# Designing a minibinder against a DjlA N-terminal domain-containing protein

The target was a co-chaperone DjlA N-terminal domain-containing protein from Planctomycetota, or possibly one domain of it.

Target sequence: MANWRKLTIATLLADGKIDDDEIRALRKELWEDGQIDREEVNFLIELRNSAQKKAKAKKKEVNPKFTELFFKAIQENVLKDGKIDAAEAGWLREMLFADGKIDEDEKKFLLKLKKSAKATSPQFENLYEDCMSKGRSKKK

Starting binder sequence: PPPPPSARARRALRAYRRRRLLARLIAAFAILVRKFRRSGRNAASFRRYAGLFREFPRFFREILAA

Backbone model:
């Protein structure tokens, strides 16, 4: 299972970018069952990390439609039972926010998660405060 | 609490997951073909795409064996 992720990511980024056609294919495949599981979310995180690295190397930005798909998928998976426990918060920190830098889209995502959750955890509140209150540089 | 799924239900779930994984591999392969067709097809590009094309039969065989 994990090995197919590497091949698929290399394929999607064979020319260094994810175009609108690929985004439509991802949306169809990821929501075919009406819901997104954790293995699919882990795939998207790895894909986003690779896409950001390739875009940075070319001094370009990742396709905004992919970024929209990405955060929609993560939010639906994280909030499927309405709460963000310690395991989810740890996963978010290690998989999405490990480098400690946060941009406007990530701020909006964290705000939306906090507002939408029925219950959180001390680990999520610490992550949220670390990202929001440390005066991180905004992307111009 | 609901009872655990039967052996028949577990077999059906595994078959469903295999079919979904195959569909995703086929969709990925179609993407690879499209990107290769749009490439400049120079020596460096050909080597990159050839490597990717060689990997797909291995994954296809692994999925069918599971």
């Amino acid at each position: 299972m994990a090995n197919w992720r590497k091949l698929t990511i290399a394929t999607l980024l064979a020319d260094g970018k994810i175009d609108d056609d690929e985004i439509r294919a991802l949306r169809k495949e990821l929501w075919e069952d009406g819901q997104i599981d954790r293995e699919e979310v882990n795939f998207l995180i790895e894909l986003r990390n690779s896409a950001q690295k390739k875009a940075k190397a070319k001094k370009k930005e990742v396709n905004p439609k992919f970024t929209e798909l990405f955060f929609k998928a993560i939010q639906e998976n994280v909030l499927k039972d309405g709460k963000i426990d310690a395991a989810e918060a740890g996963w978010l920190r290690e998989m999405l926010f490990a480098d400690g830098k946060i941009d406007e889209d990530e701020k909006k995502f964290l705000l939306k998660l906090k507002k939408s959750a029925k219950a959180t955890s001390p680990q999520f509140e610490n992550l949220y405060e670390d990202c929001m209150s440390k005066g991180r540089s905004k992307k111009k | 609490p609901p009872p655990p799924p039967s052996a028949r239900a577990r077999r059906a779930l595994r078959a469903y997951r295999r079919r979904r994984l195959l569909a995703r591999l086929i969709a990925a392969f179609a993407i690879l073909v499209r990107k290769f067709r749009r490439s400049g097809r120079n020596a460096a590009s050909f080597r990159r795409y050839a490597g990717l094309f060689r990997e797909f039969p291995r994954f296809f065989r692994e999925i069918l064996a599971a």

Every structure and every effect on binding described here came from computation, and none was measured in an experiment.

## The surface around target W4 and T11, and its acidic neighbours

The first variant combined Y49→W and F59→G on the binder's second helix, and it was predicted to weaken binding. Tryptophan at 49 lay against target A14 just as the tyrosine had. Binder F59, however, had covered target N3, W4 and L7, and glycine kept no lasting contact there. Uncovering that largely hydrophobic patch, with a residue that also suits helices poorly, was the likelier cost, although the swaps were not separated. The starting design remained the parent.

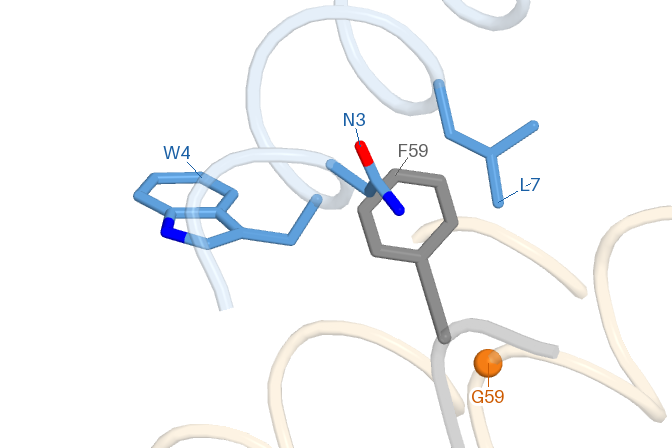
Binder F59→G beside target N3, W4 and L7, with the old side chain in gray, the new one in orange and target residues in blue. Throughout, dashed lines are the polar contacts of just the one model drawn; the description keeps to bonds found in a majority of the models.

On the first helix, R20→E, L21→F and R24→E together decreased predicted affinity sharply. In the parent, binder R20 formed salt bridges with target D33 and E40, binder R24 paired with target E40 and hydrogen-bonded to the backbone of E29, and binder L21 rested on target M1 and W4. The variant could not be placed reliably on the target. Glutamates facing an already acidic patch would plausibly have turned attraction into repulsion.

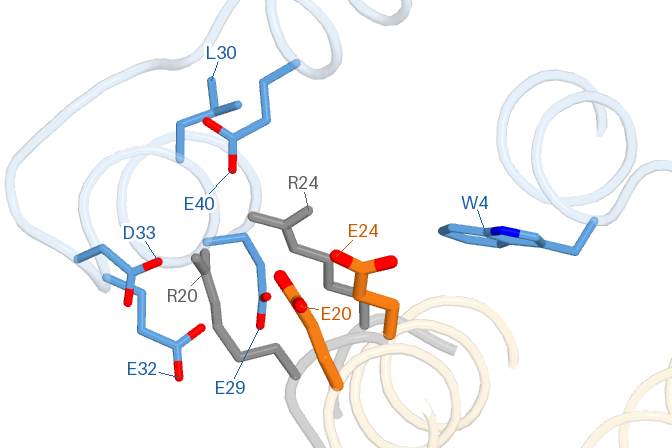
Binder R24→E and R20→E, with target E29, E32, D33 and E40.

A28→V with L32→A, further along the same helix, came out ahead in the prediction. Binder A28 had only grazed target T8 and T11, whereas valine packed against both and reached W4. Alanine at 32 gave up most of the leucine's contact with target T11. Elsewhere, binder R20 gained packing with target E32 and binder R34 a salt bridge to target E22, while binder R24 stopped packing against target E40 but kept its salt bridge. Valine probably filled a space that alanine had left open, though the trimming at 32 may also have contributed. This variant became the parent.

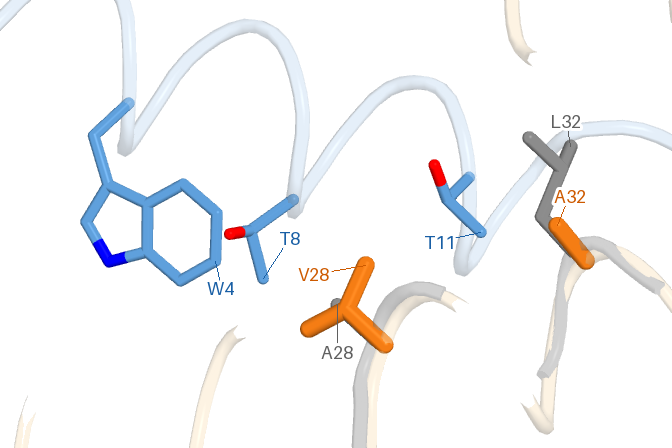
Binder A28→V and L32→A against target W4, T8 and T11.

## The acidic patches and the flank at target L7

Pairing R34→Y with E55→F was predicted to be very harmful. Binder R34 had formed salt bridges with target D21 and E22, and binder E55 had lain against target L7. Tyrosine could not replace the charge, which may have mattered, but no dependable model of the complex emerged to show what either new ring did.

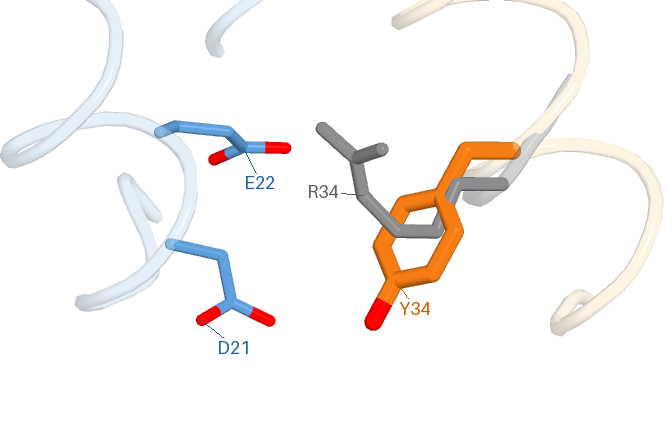
Binder R34→Y near target D21 and E22.

The variant carrying I31→Q and E55→N came out far behind the parent, with its placement on the target uncertain. Binder I31 had packed against target T11 and E22, and glutamine put a flexible polar group in place of that branched hydrocarbon. Asparagine at 55 was shorter than the glutamate that had reached target L7. Either change could have cost packing.

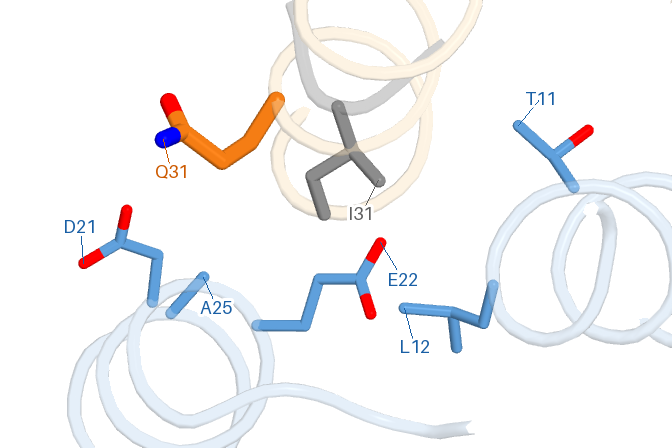
Binder I31→Q among target T11, L12, D21, E22 and A25.

R24→Q together with K35→R was predicted to weaken binding greatly. Binder K35 had been closely coordinated, donating hydrogen bonds to the backbone of target L12 and K17 while packing and forming salt bridges with D15 and E22. Arginine kept the charge, but its broad, flat guanidinium may not have suited a site arranged around a compact ammonium group. Glutamine at 24 also removed the charge that paired with target E40. Without a trustworthy bound structure, the two explanations could not be told apart.

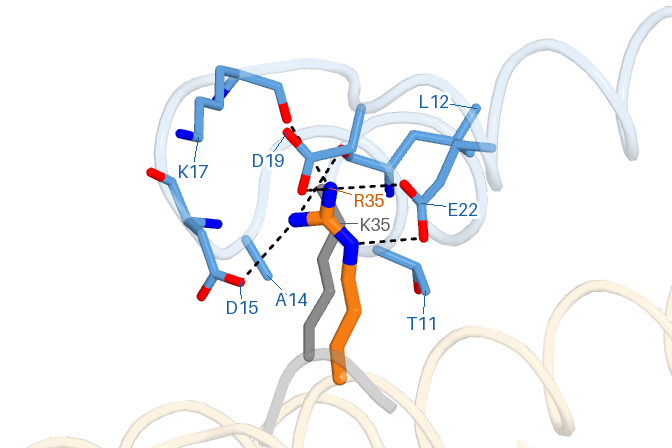
Binder K35→R with target L12, D15, K17 and E22.

With A32→N, R48→F and F59→E, predicted affinity decreased steeply. In the parent, binder A32 only brushed target T11, binder R48 lay on target A14, and binder F59 covered target N3, W4 and L7. The variant found no convincing docking position. A carboxylate beside tryptophan and leucine seemed the poorest chemical match, though the other swaps could have shared the blame.

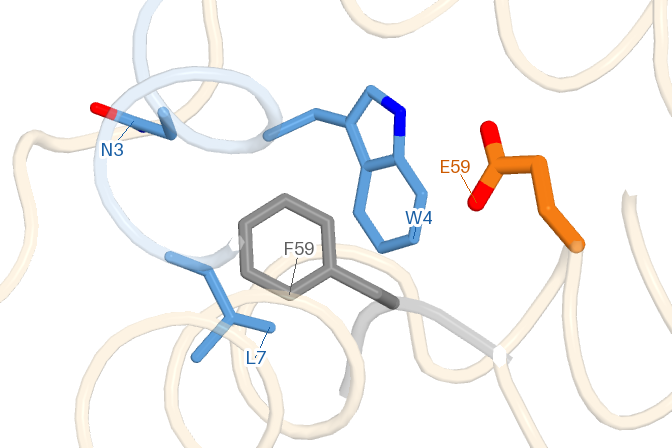
Binder F59→E, laid onto the parent's pose, beside target N3, W4 and L7.

R20→K and R24→L came out behind in the prediction. Lysine at 20 kept the salt bridges to target D33 and E40 and added hydrogen bonds to the backbone of L30 and Q35. Leucine at 24 packed against target W4 but gave up the salt bridge to E40. Other packing shifted too: target T11 lost binder I31 and gained binder F56, and binder K35 traded packing on target E22 for L12. Since the lysine remained well engaged, losing R24 looked the more probable cause.

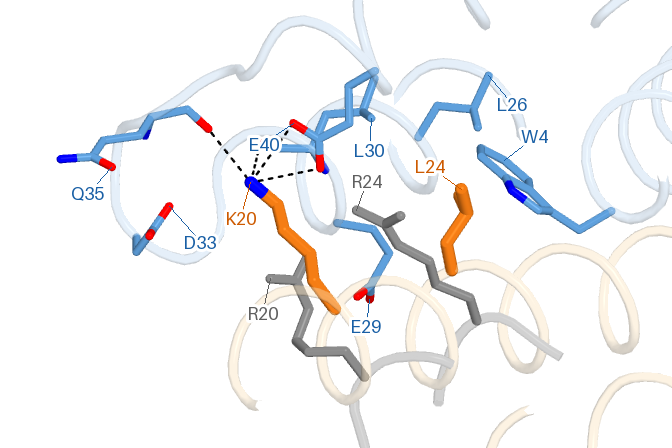
Binder R20→K and R24→L, with target W4, L30, D33, Q35 and E40.

Swapping L25→V and R34→M was predicted to be strongly harmful, and it left the binding geometry unresolved. Binder L25 had touched target W4, which a shorter valine might not reach, and β-branching is also less favourable in a helix. Methionine kept much of the length of binder R34 but none of the charge that had attracted target D21 and E22.

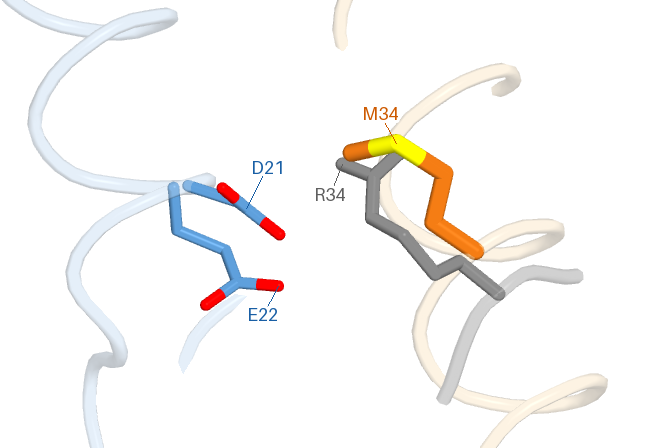
Binder R34→M beside target D21 and E22.

The combination of V28→K and E55→K came out far behind, again without a reliable complex. Binder V28 had nestled among target W4, T8 and T11, where a long, charged lysine would probably have been both crowded and poorly solvated. The simultaneous charge reversal at 55, next to target L7, could not be judged separately.

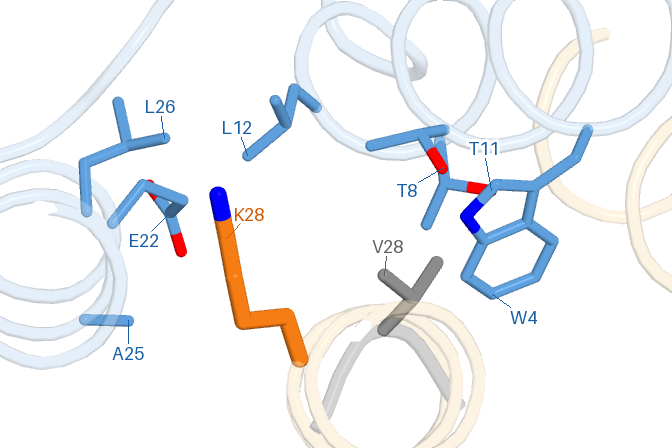
Binder V28→K, superimposed on the parent's pose, with target W4, T8, T11 and neighbouring residues.

R24→W, Y49→V and F59→N spanned both helices and were predicted to weaken binding severely. The original side chains had supplied, respectively, the salt bridge to target E40, packing against A14, and cover for N3, W4 and L7. The model was too uncertain to reveal new contacts, but removing a charge pair and two aromatic surfaces at once plausibly left too little to hold the binder in place.

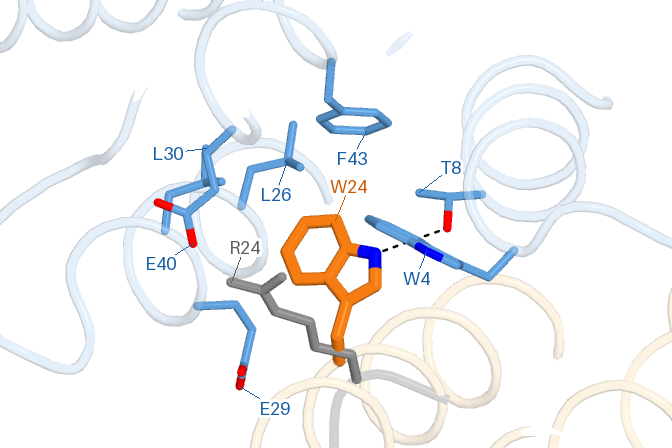
Binder R24→W among target W4, T8, L26, E29, E40 and F43.

Predicted affinity decreased with Y16→R, R20→K and R24→F. Binder Y16 had hydrogen-bonded to target D33, which the arginine hardly reached. Binder K20 again bridged to target D33 and E40 and bonded to the backbone of L30 and Q35. Phenylalanine at 24 packed broadly against target W4, T8, L26, E29 and F43, while binder I31 lost its packing on target T11 and binder K35 gained some on target L12. The added packing apparently did not repay the polar contacts lost at 16 and 24.

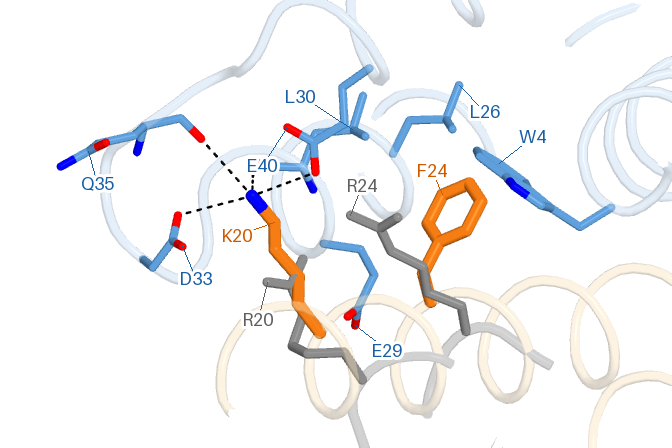
Binder R20→K and R24→F, with target W4, L26, E29, L30, D33 and E40.

A variant with I31→R and K35→Y was predicted to be highly harmful and yielded no credible bound arrangement. Tyrosine could not reproduce the salt bridges from binder K35 to target D15 and E22, and it was unlikely to fit the same backbone site. Arginine at 31 offered a positive charge nearby, but at the expense of the compact hydrophobic side chain that had sat on target T11 and E22.

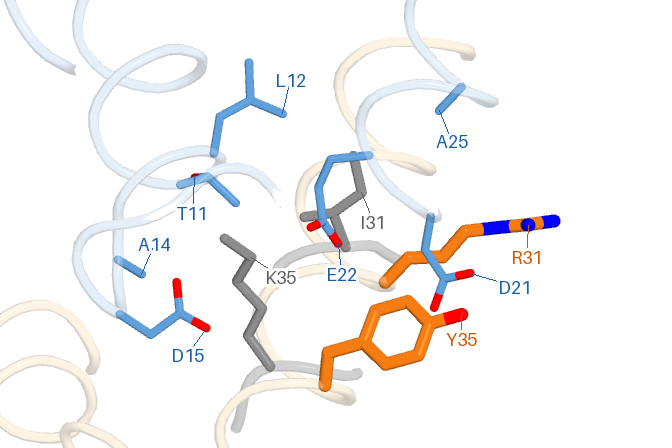
Binder K35→Y and I31→R, laid onto the parent's pose, with target T11, L12, D15 and E22.

R38→Y, Y49→N and F56→V together came out far behind in the prediction. In the parent, binder R38 paired with target D21, while binder Y49 and F56 lay against target A14 and L7, respectively. Losing the charge and shrinking both aromatic residues could have loosened both helices from the target, although the variant's position was too poorly defined to confirm this. The parent still carried only A28→V and L32→A.

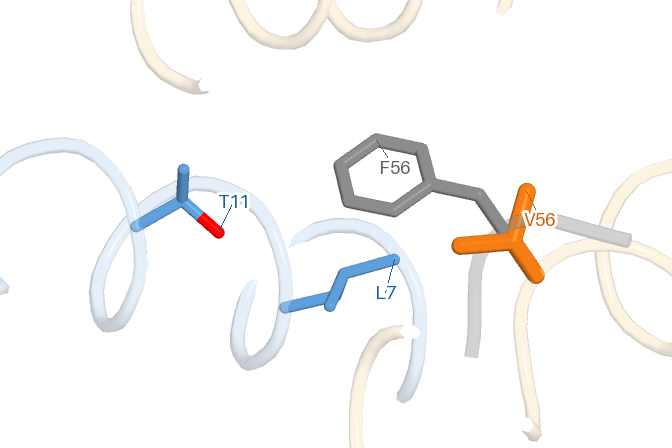
Binder F56→V beside target L7 and T11.

## The loop at target E32 and D33, and the helix bearing L7

A23→R, with A66→Q at the binder's C-terminus, was predicted to strengthen binding. Neither alanine had made a consistent contact with the target, and neither did the new glutamine. Arginine at 23, however, reached target E32 and formed a salt bridge, as binder R20 stopped packing there. Binder R24 also regained its hydrogen bond to the backbone of target E29, and binder R34 gained packing against target D21. The new charge pair was the natural explanation, though it was not tested alone. Both swaps passed into the new parent.

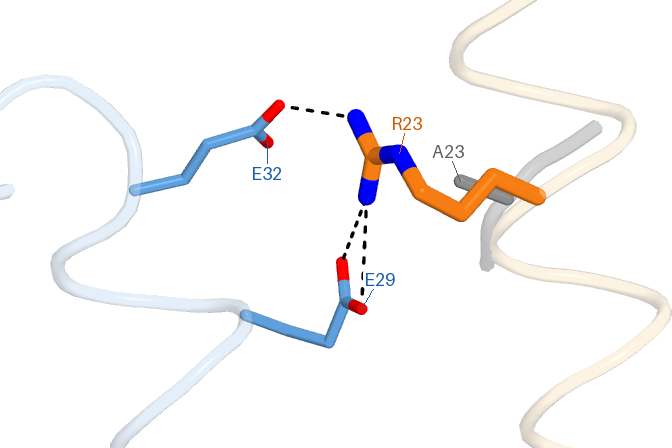
Binder A23→R with target E29 and E32.

N42→S and F56→Y were predicted to be harmless, leaving affinity about unchanged. Position 42, in the binder's connecting loop, stayed clear of the target in either form. Tyrosine at 56 kept the packing against target L7 and added a hydrogen bond to T11, while binder R34 lost its packing and salt bridge with target D21. These changes may have cancelled, or the new hydrogen bond may have been worth little more than the ones to water that it replaced. The parent was retained.

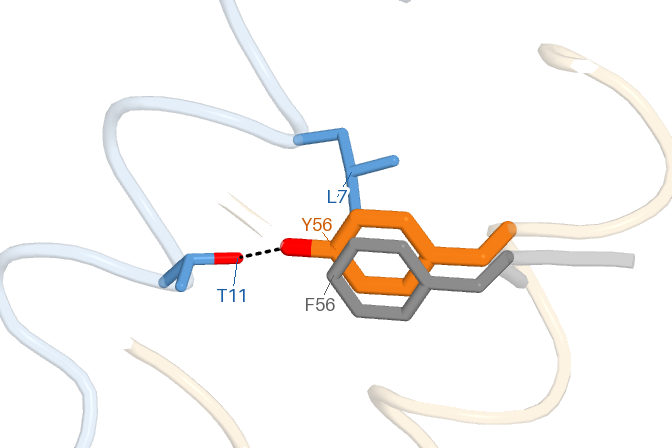
Binder F56→Y against target L7 and T11.

With R20→K, V33→A and F59→V, predicted affinity increased. In this parent, binder R20 only skimmed target E32 and D33, whereas lysine formed a salt bridge with D33. Valine at 59 still contacted target N3, W4 and L7, so that patch did not seem to require a ring. Position 33 had no persistent target contact before or after. Binder I31 lost packing on target L12, and binder R34 lost its contacts with target D21. The lysine's salt bridge may have helped, but the contacts alone did not fully explain the gain. All three swaps were kept.

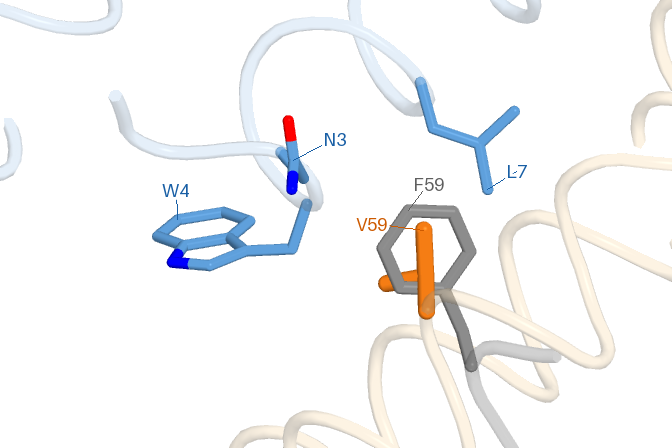
Binder F59→V beside target N3, W4 and L7.

## The interface as a whole

That last variant was the best design, and it came out far ahead of the start in the prediction, with a confidently modelled interface. It carried R20→K, A23→R, A28→V, L32→A, V33→A, F59→V and A66→Q.

Final binder sequence: PPPPPSARARRALRAYRRRKLLRRLIAVFAIAARKFRRSGRNAASFRRYAGLFREFPRVFREILAQ

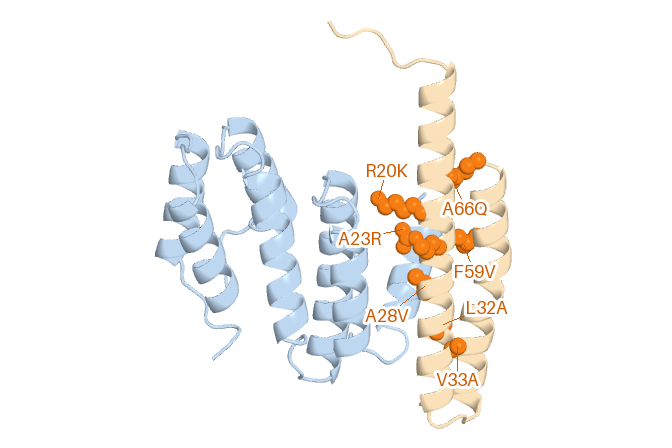
The whole final complex, with the target in pale blue, the binder in pale orange and the side chains that differ from the start as orange spheres.

The predictions favoured a first helix with positive charges on either side of a compact hydrophobic centre. At one end, binder K20, R23 and R24 met the acidic patch of target E29, E32, D33 and E40, with binder Y16 adding a hydrogen bond to target D33. Position 20 accommodated lysine or arginine, but every variant that replaced R24 fell behind, always in company with other swaps. At the other end, binder K35 engaged target D15, E22 and the backbone of L12 and K17, and even the variant with arginine there fared badly. Between them, binder V28 and I31 supplied modest, branched side chains against target T8 and T11, and alanine sufficed at 32.

On the second helix, the predictions favoured mostly hydrophobic cover: binder Y49 on target A14, binder L52, E55 and F56 around target L7, and binder V59 on target N3, W4 and L7, with binder E62 hydrogen-bonding to target N3. Phenylalanine or tyrosine served at 56, and phenylalanine or valine at 59.

Because the swaps always came in groups, the cautions were inferences. The predictions argued against acidic residues facing the target's carboxylates, against replacing binder R24 or K35 even for extra packing, against polar or charged residues at 28 and 31, and against glycine or polar side chains at 59.